Designing a nanobody against a DUF4783 domain-containing protein

The target, a DUF4783 domain-containing protein from a Crocinitomicaceae bacterium: MKFLFTLFFIFPLFLKSDFPYEKIKQAFELNDSKKIALMCKDKVLINIMGKENVYSQSQANLVLKDFFKRKPGSSFKFFFKGQDTVKKTKQLPDGSFAIGNYKSKNSEFRVTIHLKKMSNEFKIESLIIELS

The starting binder, a 121-residue nanobody: QVQLVESGGGLVQAGGSLRLSCAASGFTFRKSIVWWYRQAPGKEREWVAAIRVKPDIPWYADSVKGRFTISRDNAKNTVYLQMNSLKPEDTAVYYCNVFRFLKPDSYAQYWGQGTQVTVSA

The predicted pose of the binder on its target:
């Protein structure tokens, strides 16, 4: 308990309340399509280089696995994290738009992710991957 | 000089409709995301609708799904928010925000001055 209050300046905001930015970053860095798919809603809009569909989680895993097979990489950085609600209070917003840069050899991809609050967690509602 | 000008706000009765416009000058909407936000007096600013440009993908807040439609007109360099079945709860200043992608991993962000929407019972 006291460790959590020592981390009050850091940990409570860090651990349990938040959008899964670090998990998403790590999943892209590891080309972990299954981890990304498990963070998706039951139906997720995925657009990869202009090809758009609404997928189940299992289908999202397959299409992302194919993307990582064709475009392997180990570098991902968010350069924008926006909130669906701009809050002046400590309350967390209902969603986030986040945009990152994924690097694969000679190609760079802009990854746009819309996260939505779902009961007790944040899920990916849409994922757009486009050549930068 | 980049400018965003919102227009189309006004007073309307509940159940009515308004169309807001966000006109850009000094850049094109290509390679951008356009948001509509709103802020009622004493409340936090909240996102209402967004459109990702090329490919054109719209998103809506749950409170407005089925009532509001975001669209754009390339020729006029303008994004629209069609607001139908308006409720008093929709009363707010509506702001256009543009997120313009810059290569490779950077952006510029611009805000309009806002337009008032008032929905009376």
């Amino acid at each position: 308990m006291k460790f959590l209050f020592t981390l009050f300046f850091i940990f409570p905001l860090f651990l349990k309340s938040d959008f899964p930015y670090e998990k998403i970053k790590q999943a892209f860095e590891l080309n972990d399509s299954k981890k990304i798919a498990l963070m998706c809603k039951d139906k997720v809009l995925i657009n990869i280089m202009g090809k758009e569909n609404v997928y189940s989680q299992s289908q999202a895993n397959l299409v992302l696995k194919d993307f990582f097979k064709r475009k392997p990489g180990s570098s991902f950085k968010f350069f924008f994290k926006g909130q669906d609600t701009v809050k002046k209070t400590k309350q967390l917003p209902d969603g986030s738009f986040a945009i990152g840069n994924y690097k694969s050899k000679n190609s760079e991809f802009r990854v746009t992710i819309h996260l939505k609050k779902m009961s007790n967690e944040f899920k990916i509602e849409s994922l757009i991957i486009e050549l930068s | 000089q980049v400018q965003l000008v919102e227009s189309g706000g006004g007073l309307v009765q509940a159940g009515g409709s308004l169309r807001l416009s966000c006109a850009a000058s000094g850049f094109t909407f290509r390679k951008s995301i356009v948001w509509w936000y709103r802020q009622a007096p004493g409340k936090e600013r909240e996102w209402v609708a967004a459109i990702r440009v090329k490919p054109d993908i719209p998103w809506y807040a749950d409170s407005v799904k089925g009532r509001f439609t975001i669209s754009r007109d390339n020729a006029k360099n303008t994004v629209y928010l069609q607001m139908n079945s308006l409720k008093p709860e929709d009363t707010a200043v509506y702001y256009c925000n543009v997120f313009r992608f810059l290569k490779p991993d950077s952006y510029a962000q611009y805000w309009g001055q806002g337009t008032q929407v008032t929905v009376s019972a």

Residues are numbered sequentially along each chain, not by an antibody scheme. The site lies mostly on the target's strands, where nonpolar Phe79, Phe80, Phe97, Ile99 and Ile128 mix with polar Arg110, His114, Ser126 and Glu130. All structures and outcomes here are computed predictions, untested by experiment. Each round modifies the current lead, the best design so far, and is judged against it. Only improvements carry forward.

Round 1. What does changing CDR3 aspartate 105 to proline do to binding?

Prediction: Nothing. The aspartate touches target Phe79 and Asn101, while proline keeps only Phe79. The negative charge appears dispensable here.

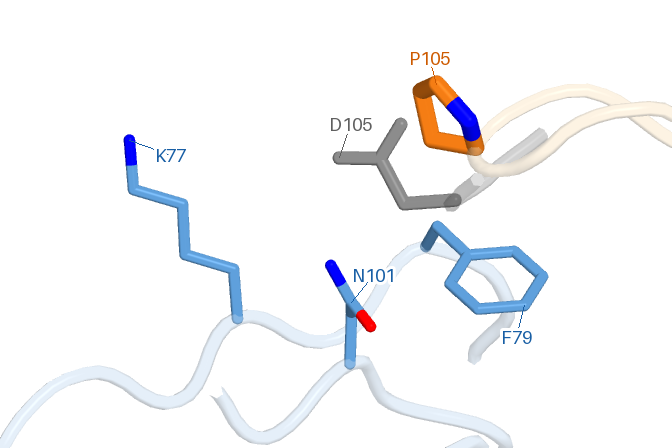
Aspartate 105 to proline, with the old side chain gray, the new one orange, and target Lys77, Phe79 and Asn101 blue. Throughout, dashed lines are the polar contacts of just the one model drawn; the text follows the consensus of the predictions, so the two can differ.

Round 2. Will the target be bound less tightly after changing CDR2 proline 55 to leucine?

Prediction: No, more tightly, and the substitution is kept. Proline only grazes target Asn47, whereas leucine rests against target Ile128, plausibly burying more nonpolar surface.

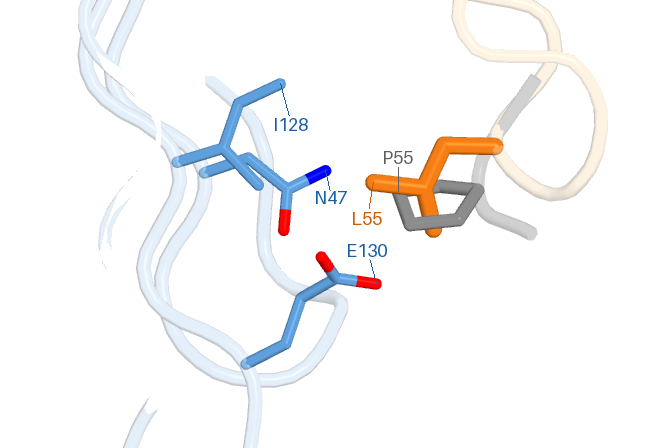
Proline 55 to leucine, with target Asn47, Ile128 and Glu130.

Round 3. Would a variant with CDR3 lysine 103 to glutamate bind the target better or worse than the current lead?

Prediction: Neither; about the same. A negative charge might seem to suit target Arg110, but both side chains only brush it, probably too lightly for charge to matter.

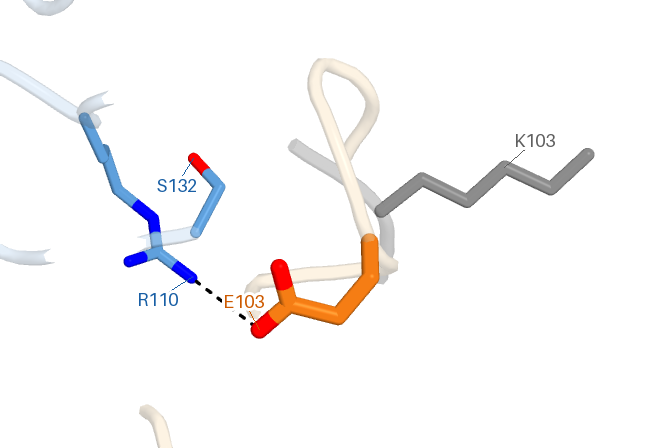
Lysine 103 to glutamate, with target Arg110 and Ser132.

Round 4. Is affinity likely to rise or fall with proline 104 to alanine and tyrosine 107 to tryptophan, both in CDR3?

Prediction: Likely to fall. Alanine loosens proline's contacts with target Glu108 and Ser132. Tryptophan stays against target Phe79 and Phe80 and adds a hydrogen bond to the Phe79 backbone. Either substitution could be responsible.

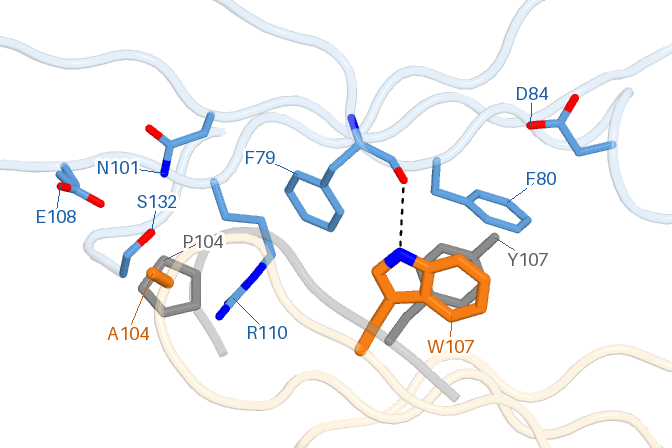
Proline 104 to alanine and tyrosine 107 to tryptophan, with target Phe79, Phe80, Glu108 and Ser132.

Round 5. Do phenylalanine 101 to proline and tyrosine 107 to serine, in CDR3, give a better, worse or equivalent binder?

Prediction: A far worse binder, with no reliable placement on the target. In the current lead, Phe101 meets target Ile99 and Arg110, and Tyr107 meets target Phe79 and Phe80. Removing both aromatic rings probably strips away too much contact.

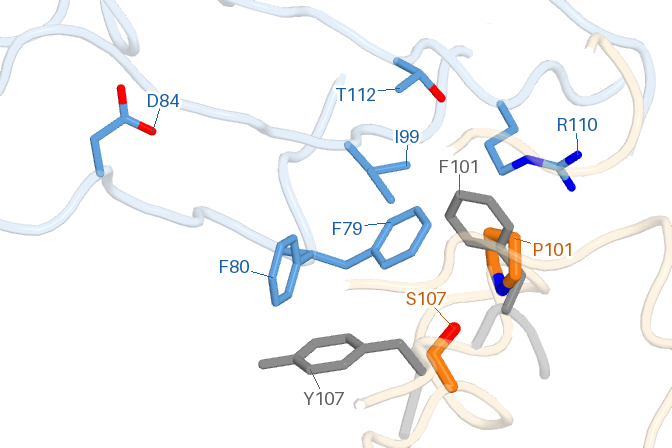
Phenylalanine 101 to proline and tyrosine 107 to serine, with target Phe79, Phe80, Ile99 and Arg110.

Round 6. What is the binding consequence of CDR2 leucine 55 to tyrosine with CDR3 phenylalanine 99 to glycine?

Prediction: A steep decline, leaving the bound arrangement uncertain. Glycine has no side chain to replace the ring against target Phe80 and Ile99, and tyrosine may fit poorly where leucine meets target Ile128. The two effects cannot be separated.

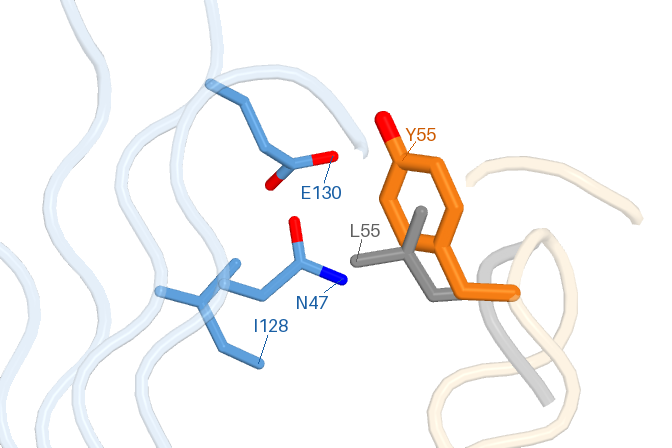
Leucine 55 to tyrosine, overlaid on the earlier design's pose, with target Asn47, Ile128 and Glu130.

Round 7. Will binding be weaker after CDR1 isoleucine 33 to valine and CDR3 phenylalanine 101 to tyrosine?

Prediction: Yes, much weaker, and no dependable complex emerges. The original isoleucine skims target Ile99 and Thr112, and the phenylalanine lies against target Ile99 and Arg110. Both changes look mild, but burying a new hydroxyl or losing a supporting methyl group could be costly.

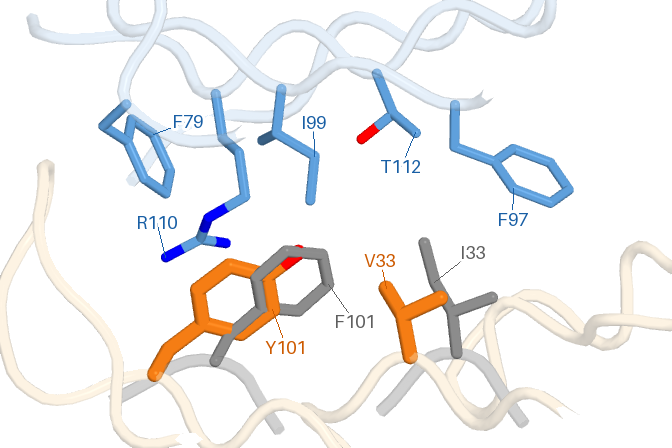
Isoleucine 33 to valine and phenylalanine 101 to tyrosine, with target Ile99, Arg110 and Thr112.

Round 8. Would a variant with CDR2 arginine 52 to lysine and CDR3 phenylalanine 99 to leucine bind better or worse than the current lead?

Prediction: Better, and both carry forward. Lysine retains the salt bridge to target Glu130, reaches target Ile128 and avoids arginine's close approach to the positive target Arg110. Leucine preserves the contacts with target Phe80 and Ile99. Reduced repulsion is a plausible reason, though neither change is tested alone.

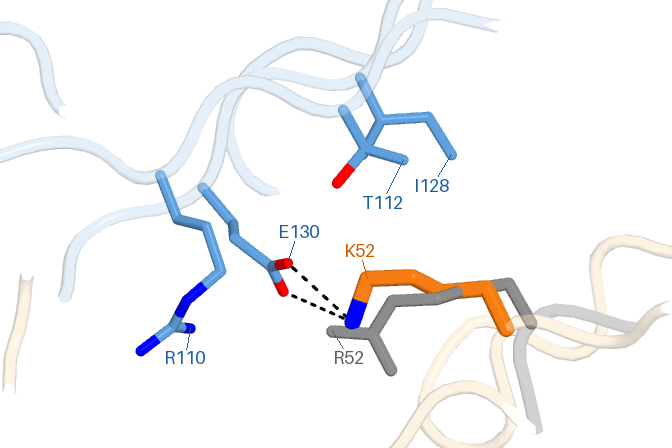
Arginine 52 to lysine, with target Arg110, Ile128 and Glu130.

Round 9. Is affinity likely to be gained or lost with leucine 55 to threonine and tryptophan 59 to isoleucine, both in CDR2?

Prediction: Likely lost, by a wide margin, and the binder's position becomes unclear. Leucine touches the target only lightly at this stage, but tryptophan spans target Phe97, His114 and Ile128 and hydrogen-bonds to Ser126. Isoleucine offers neither that breadth nor a side-chain donor, making it the likelier cause.

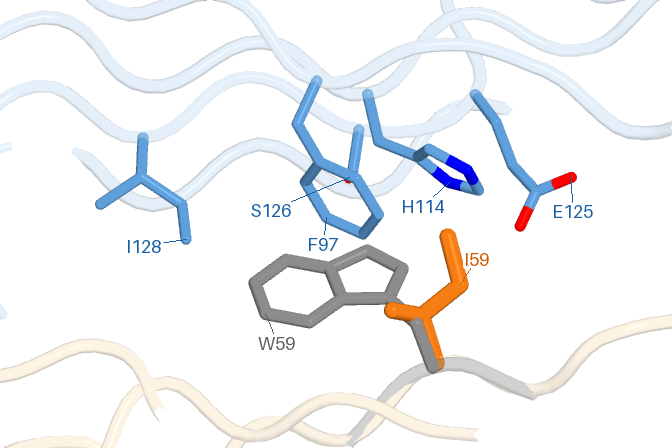
Tryptophan 59 to isoleucine, overlaid on the earlier design's pose, with target Phe97, His114, Ser126 and Ile128.

Round 10. Does CDR2 lysine 52 to tyrosine make a better, worse or equivalent binder?

Prediction: A better binder, which becomes the current lead. Tyrosine trades the salt bridge with target Glu130 for a hydrogen bond and lies against target Thr112, Ile128 and Glu130. Binder Lys54 takes over the salt bridge, so the ring seems to add surface without sacrificing charge pairing.

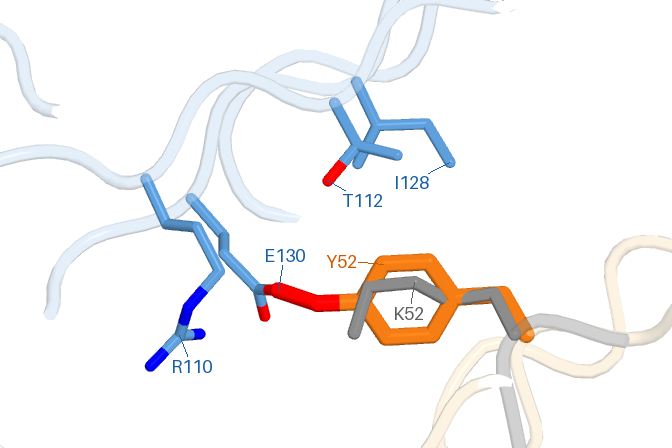
Lysine 52 to tyrosine, with target Thr112, Ile128 and Glu130.

Round 11. What happens to binding with CDR1 tryptophan 35 to methionine and CDR3 glutamine 109 to lysine?

Prediction: A large decline. Tryptophan bridges target Phe80 and Phe97, but methionine reaches only Phe97, and lysine loses glutamine's faint touch on Phe80. The binder shifts, and its Trp47 parts from target Asp84. Poorer coverage of target Phe80 may be the cause.

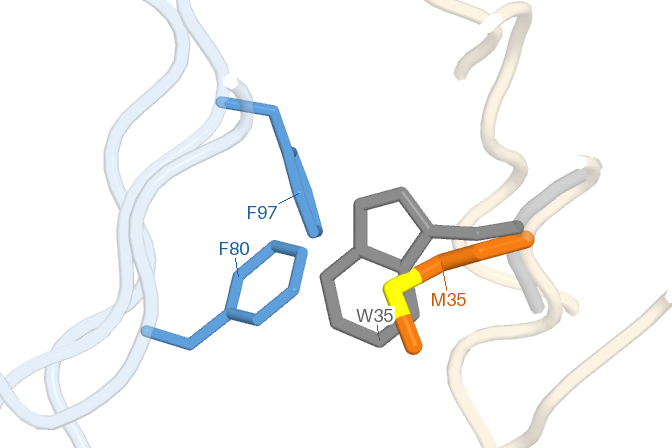
Tryptophan 35 to methionine, with the old binder overlaid on the new pose beside target Phe80 and Phe97.

Round 12. Will the target be held less tightly after leucine 99 to lysine and aspartate 105 to proline, in CDR3?

Prediction: Yes, far less tightly. Lysine keeps target Phe80 but loses target Ile99, while position 105 moves from target Asn101 to Phe79. Since this proline is harmless in round 1, suspicion falls on placing a charge among nonpolar side chains.

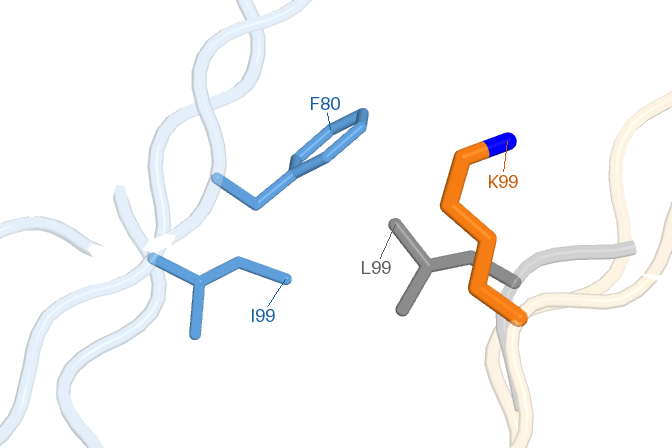
Leucine 99 to lysine, with target Phe80 and Ile99.

Round 13. Would a variant with phenylalanine 101 to leucine and tyrosine 107 to arginine, both in CDR3, bind the target better or worse than the current lead?

Prediction: Neither; about the same. Leucine keeps target Arg110 but loses target Ile99. Arginine lies against target Phe79 and Phe80 as tyrosine does, perhaps because its long chain and flat, positive tip suit aromatic rings.

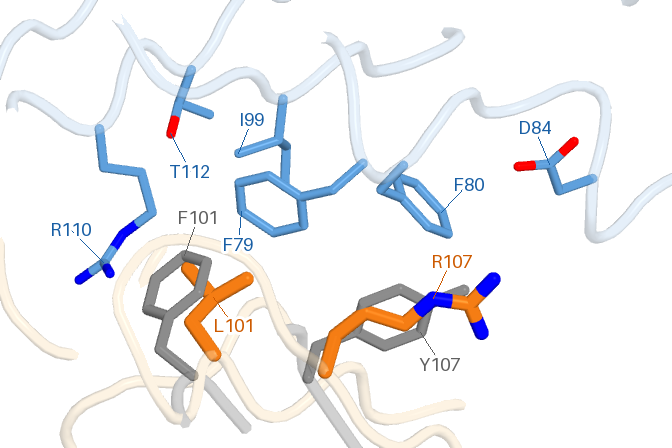
Phenylalanine 101 to leucine and tyrosine 107 to arginine, with target Phe79, Phe80, Ile99 and Arg110.

Round 14. Is affinity likely to rise or fall with CDR2 lysine 54 to arginine and CDR3 proline 104 to glycine?

Prediction: Likely to rise, and both are kept. Arginine maintains the salt bridge to target Glu130, and glycine, like proline, only skims target Glu108 and Ser132. These contacts do not explain the gain. New hydrogen bonds elsewhere, from binder Tyr52 to target Arg110 and binder Trp47 to target Thr85, may contribute, although other contacts are lost.

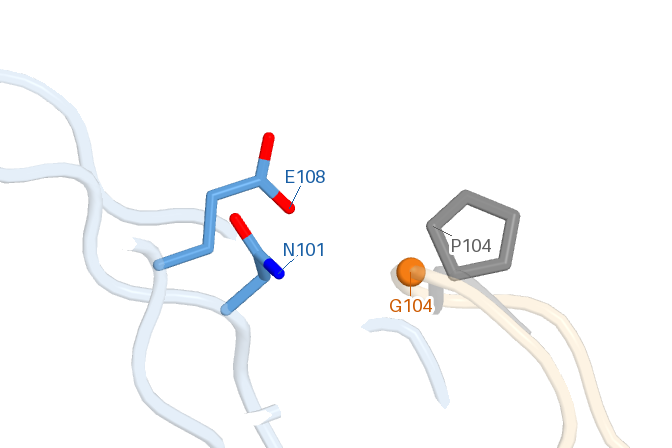
Proline 104 to glycine, with target Asn101 and Glu108.

Round 15. Do leucine 55 to glutamine and isoleucine 57 to histidine, in CDR2, give a better, worse or equivalent binder?

Prediction: A far worse binder. Glutamine hydrogen-bonds to target Glu130, where leucine simply rests. Histidine keeps isoleucine's contacts with target Leu45 and Ile128, loses Asn47 and hydrogen-bonds to target Glu52. The new bonds may not repay the cost of pulling polar groups out of water.

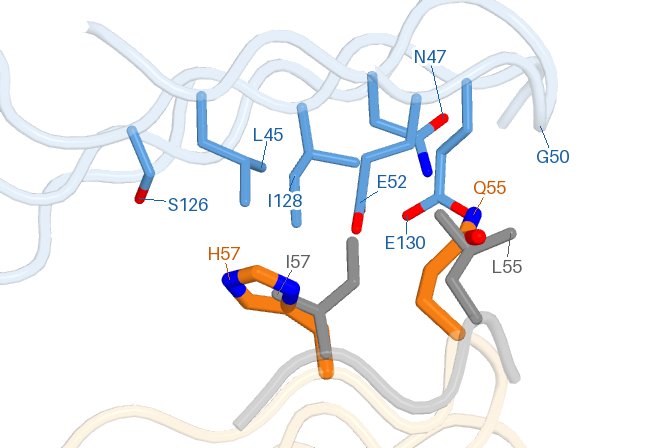
Leucine 55 to glutamine and isoleucine 57 to histidine, with target Leu45, Glu52, Ile128 and Glu130.

Round 16. What is the binding consequence of CDR2 tyrosine 52 to threonine?

Prediction: A sharp decline. Threonine loses the hydrogen bonds to target Arg110 and Glu130 and the contact with Thr112, and scarcely reaches Ile128. It has a hydroxyl too, but appears too short to deliver it.

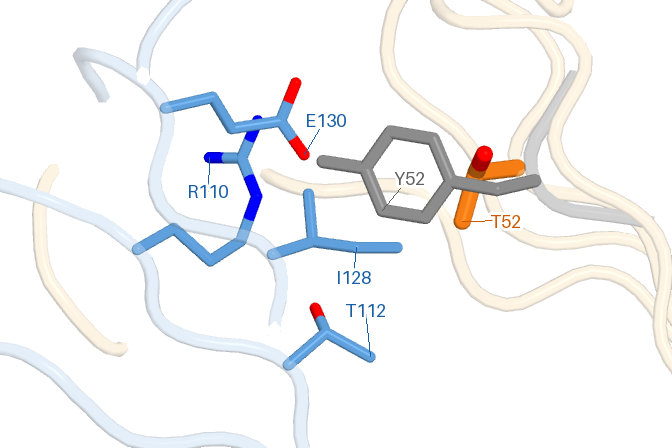
Tyrosine 52 to threonine, with target Arg110, Thr112, Ile128 and Glu130.

Round 17. Will binding be weaker after CDR2 leucine 55 to glutamine and CDR3 phenylalanine 101 to serine?

Prediction: Yes, much weaker, with no trustworthy bound structure. Serine is probably too small and polar to replace the ring against target Ile99 and Arg110. Glutamine, replacing the leucine beside target Glu130, also features in round 15 and may share the blame.

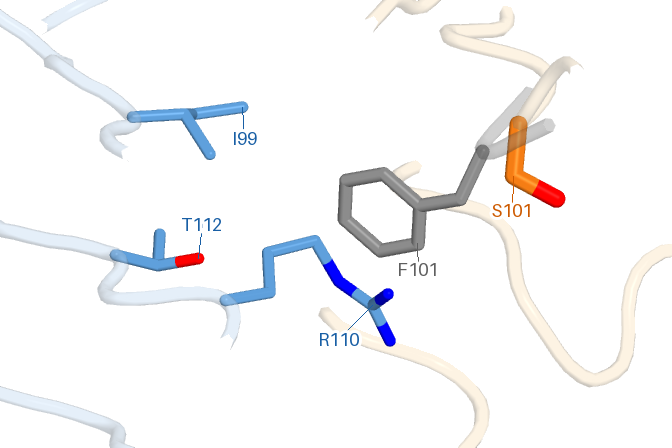
Phenylalanine 101 to serine, overlaid on the earlier design's pose, with target Ile99, Arg110 and Thr112.

Round 18. Is affinity likely to be gained or lost with aspartate 105 to proline and tyrosine 107 to phenylalanine, in CDR3?

Prediction: Likely neither; affinity probably holds. Proline gives up a salt bridge to target Lys77 but keeps Phe79 and adds Asn101. Phenylalanine still meets target Phe79 and Phe80, suggesting that the hydroxyl is unnecessary.

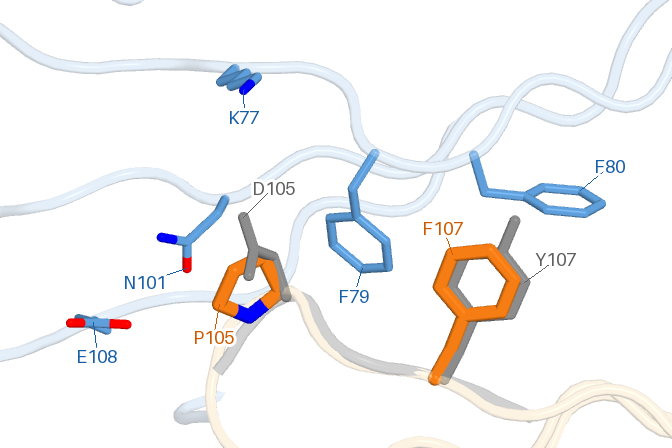
Aspartate 105 to proline and tyrosine 107 to phenylalanine, with target Lys77, Phe79, Phe80 and Asn101.

The best design comes from round 14 and is predicted to be far better than the start. It carries arginine 52 to tyrosine, lysine 54 to arginine, proline 55 to leucine, phenylalanine 99 to leucine and proline 104 to glycine, and its interface is modelled with confidence.

Its sequence: QVQLVESGGGLVQAGGSLRLSCAASGFTFRKSIVWWYRQAPGKEREWVAAIYVRLDIPWYADSVKGRFTISRDNAKNTVYLQMNSLKPEDTAVYYCNVLRFLKGDSYAQYWGQGTQVTVSA

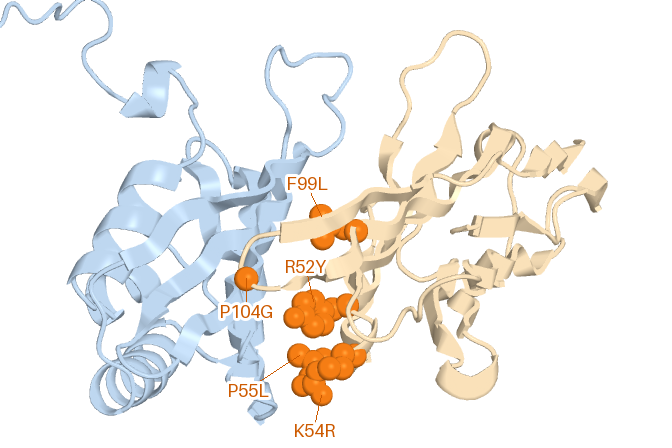
The final complex, with the target pale blue, the binder pale orange and side chains that differ from the start as orange spheres.

The predictions favor broad nonpolar coverage of this target's strands, with polar partners for its Arg110 and Glu130. The clearest evidence, from single substitutions, supports leucine at binder position 55 and tyrosine at 52, which combines reach, a ring and hydrogen bonding. Paired substitutions suggest keeping binder Trp35 across target Phe80 and Phe97, binder Trp59 across target Phe97, His114 and Ile128, and nonpolar isoleucine at binder position 57. They also favor leucine or phenylalanine at binder positions 99 and 101. A positive side chain at binder position 54 pairs with target Glu130, and framework Trp47 extends the modelled interface to the target's Asp84 and Thr85.

Binder positions 103 and 105 appear tolerant, and 107 accepts tyrosine, phenylalanine or arginine. The predictions disfavor a short side chain at 52 and, less certainly, shrinking the binder's Trp35 or Trp59 or putting small or polar residues at its positions 55, 57, 99 and 101, even where a new hydrogen bond forms.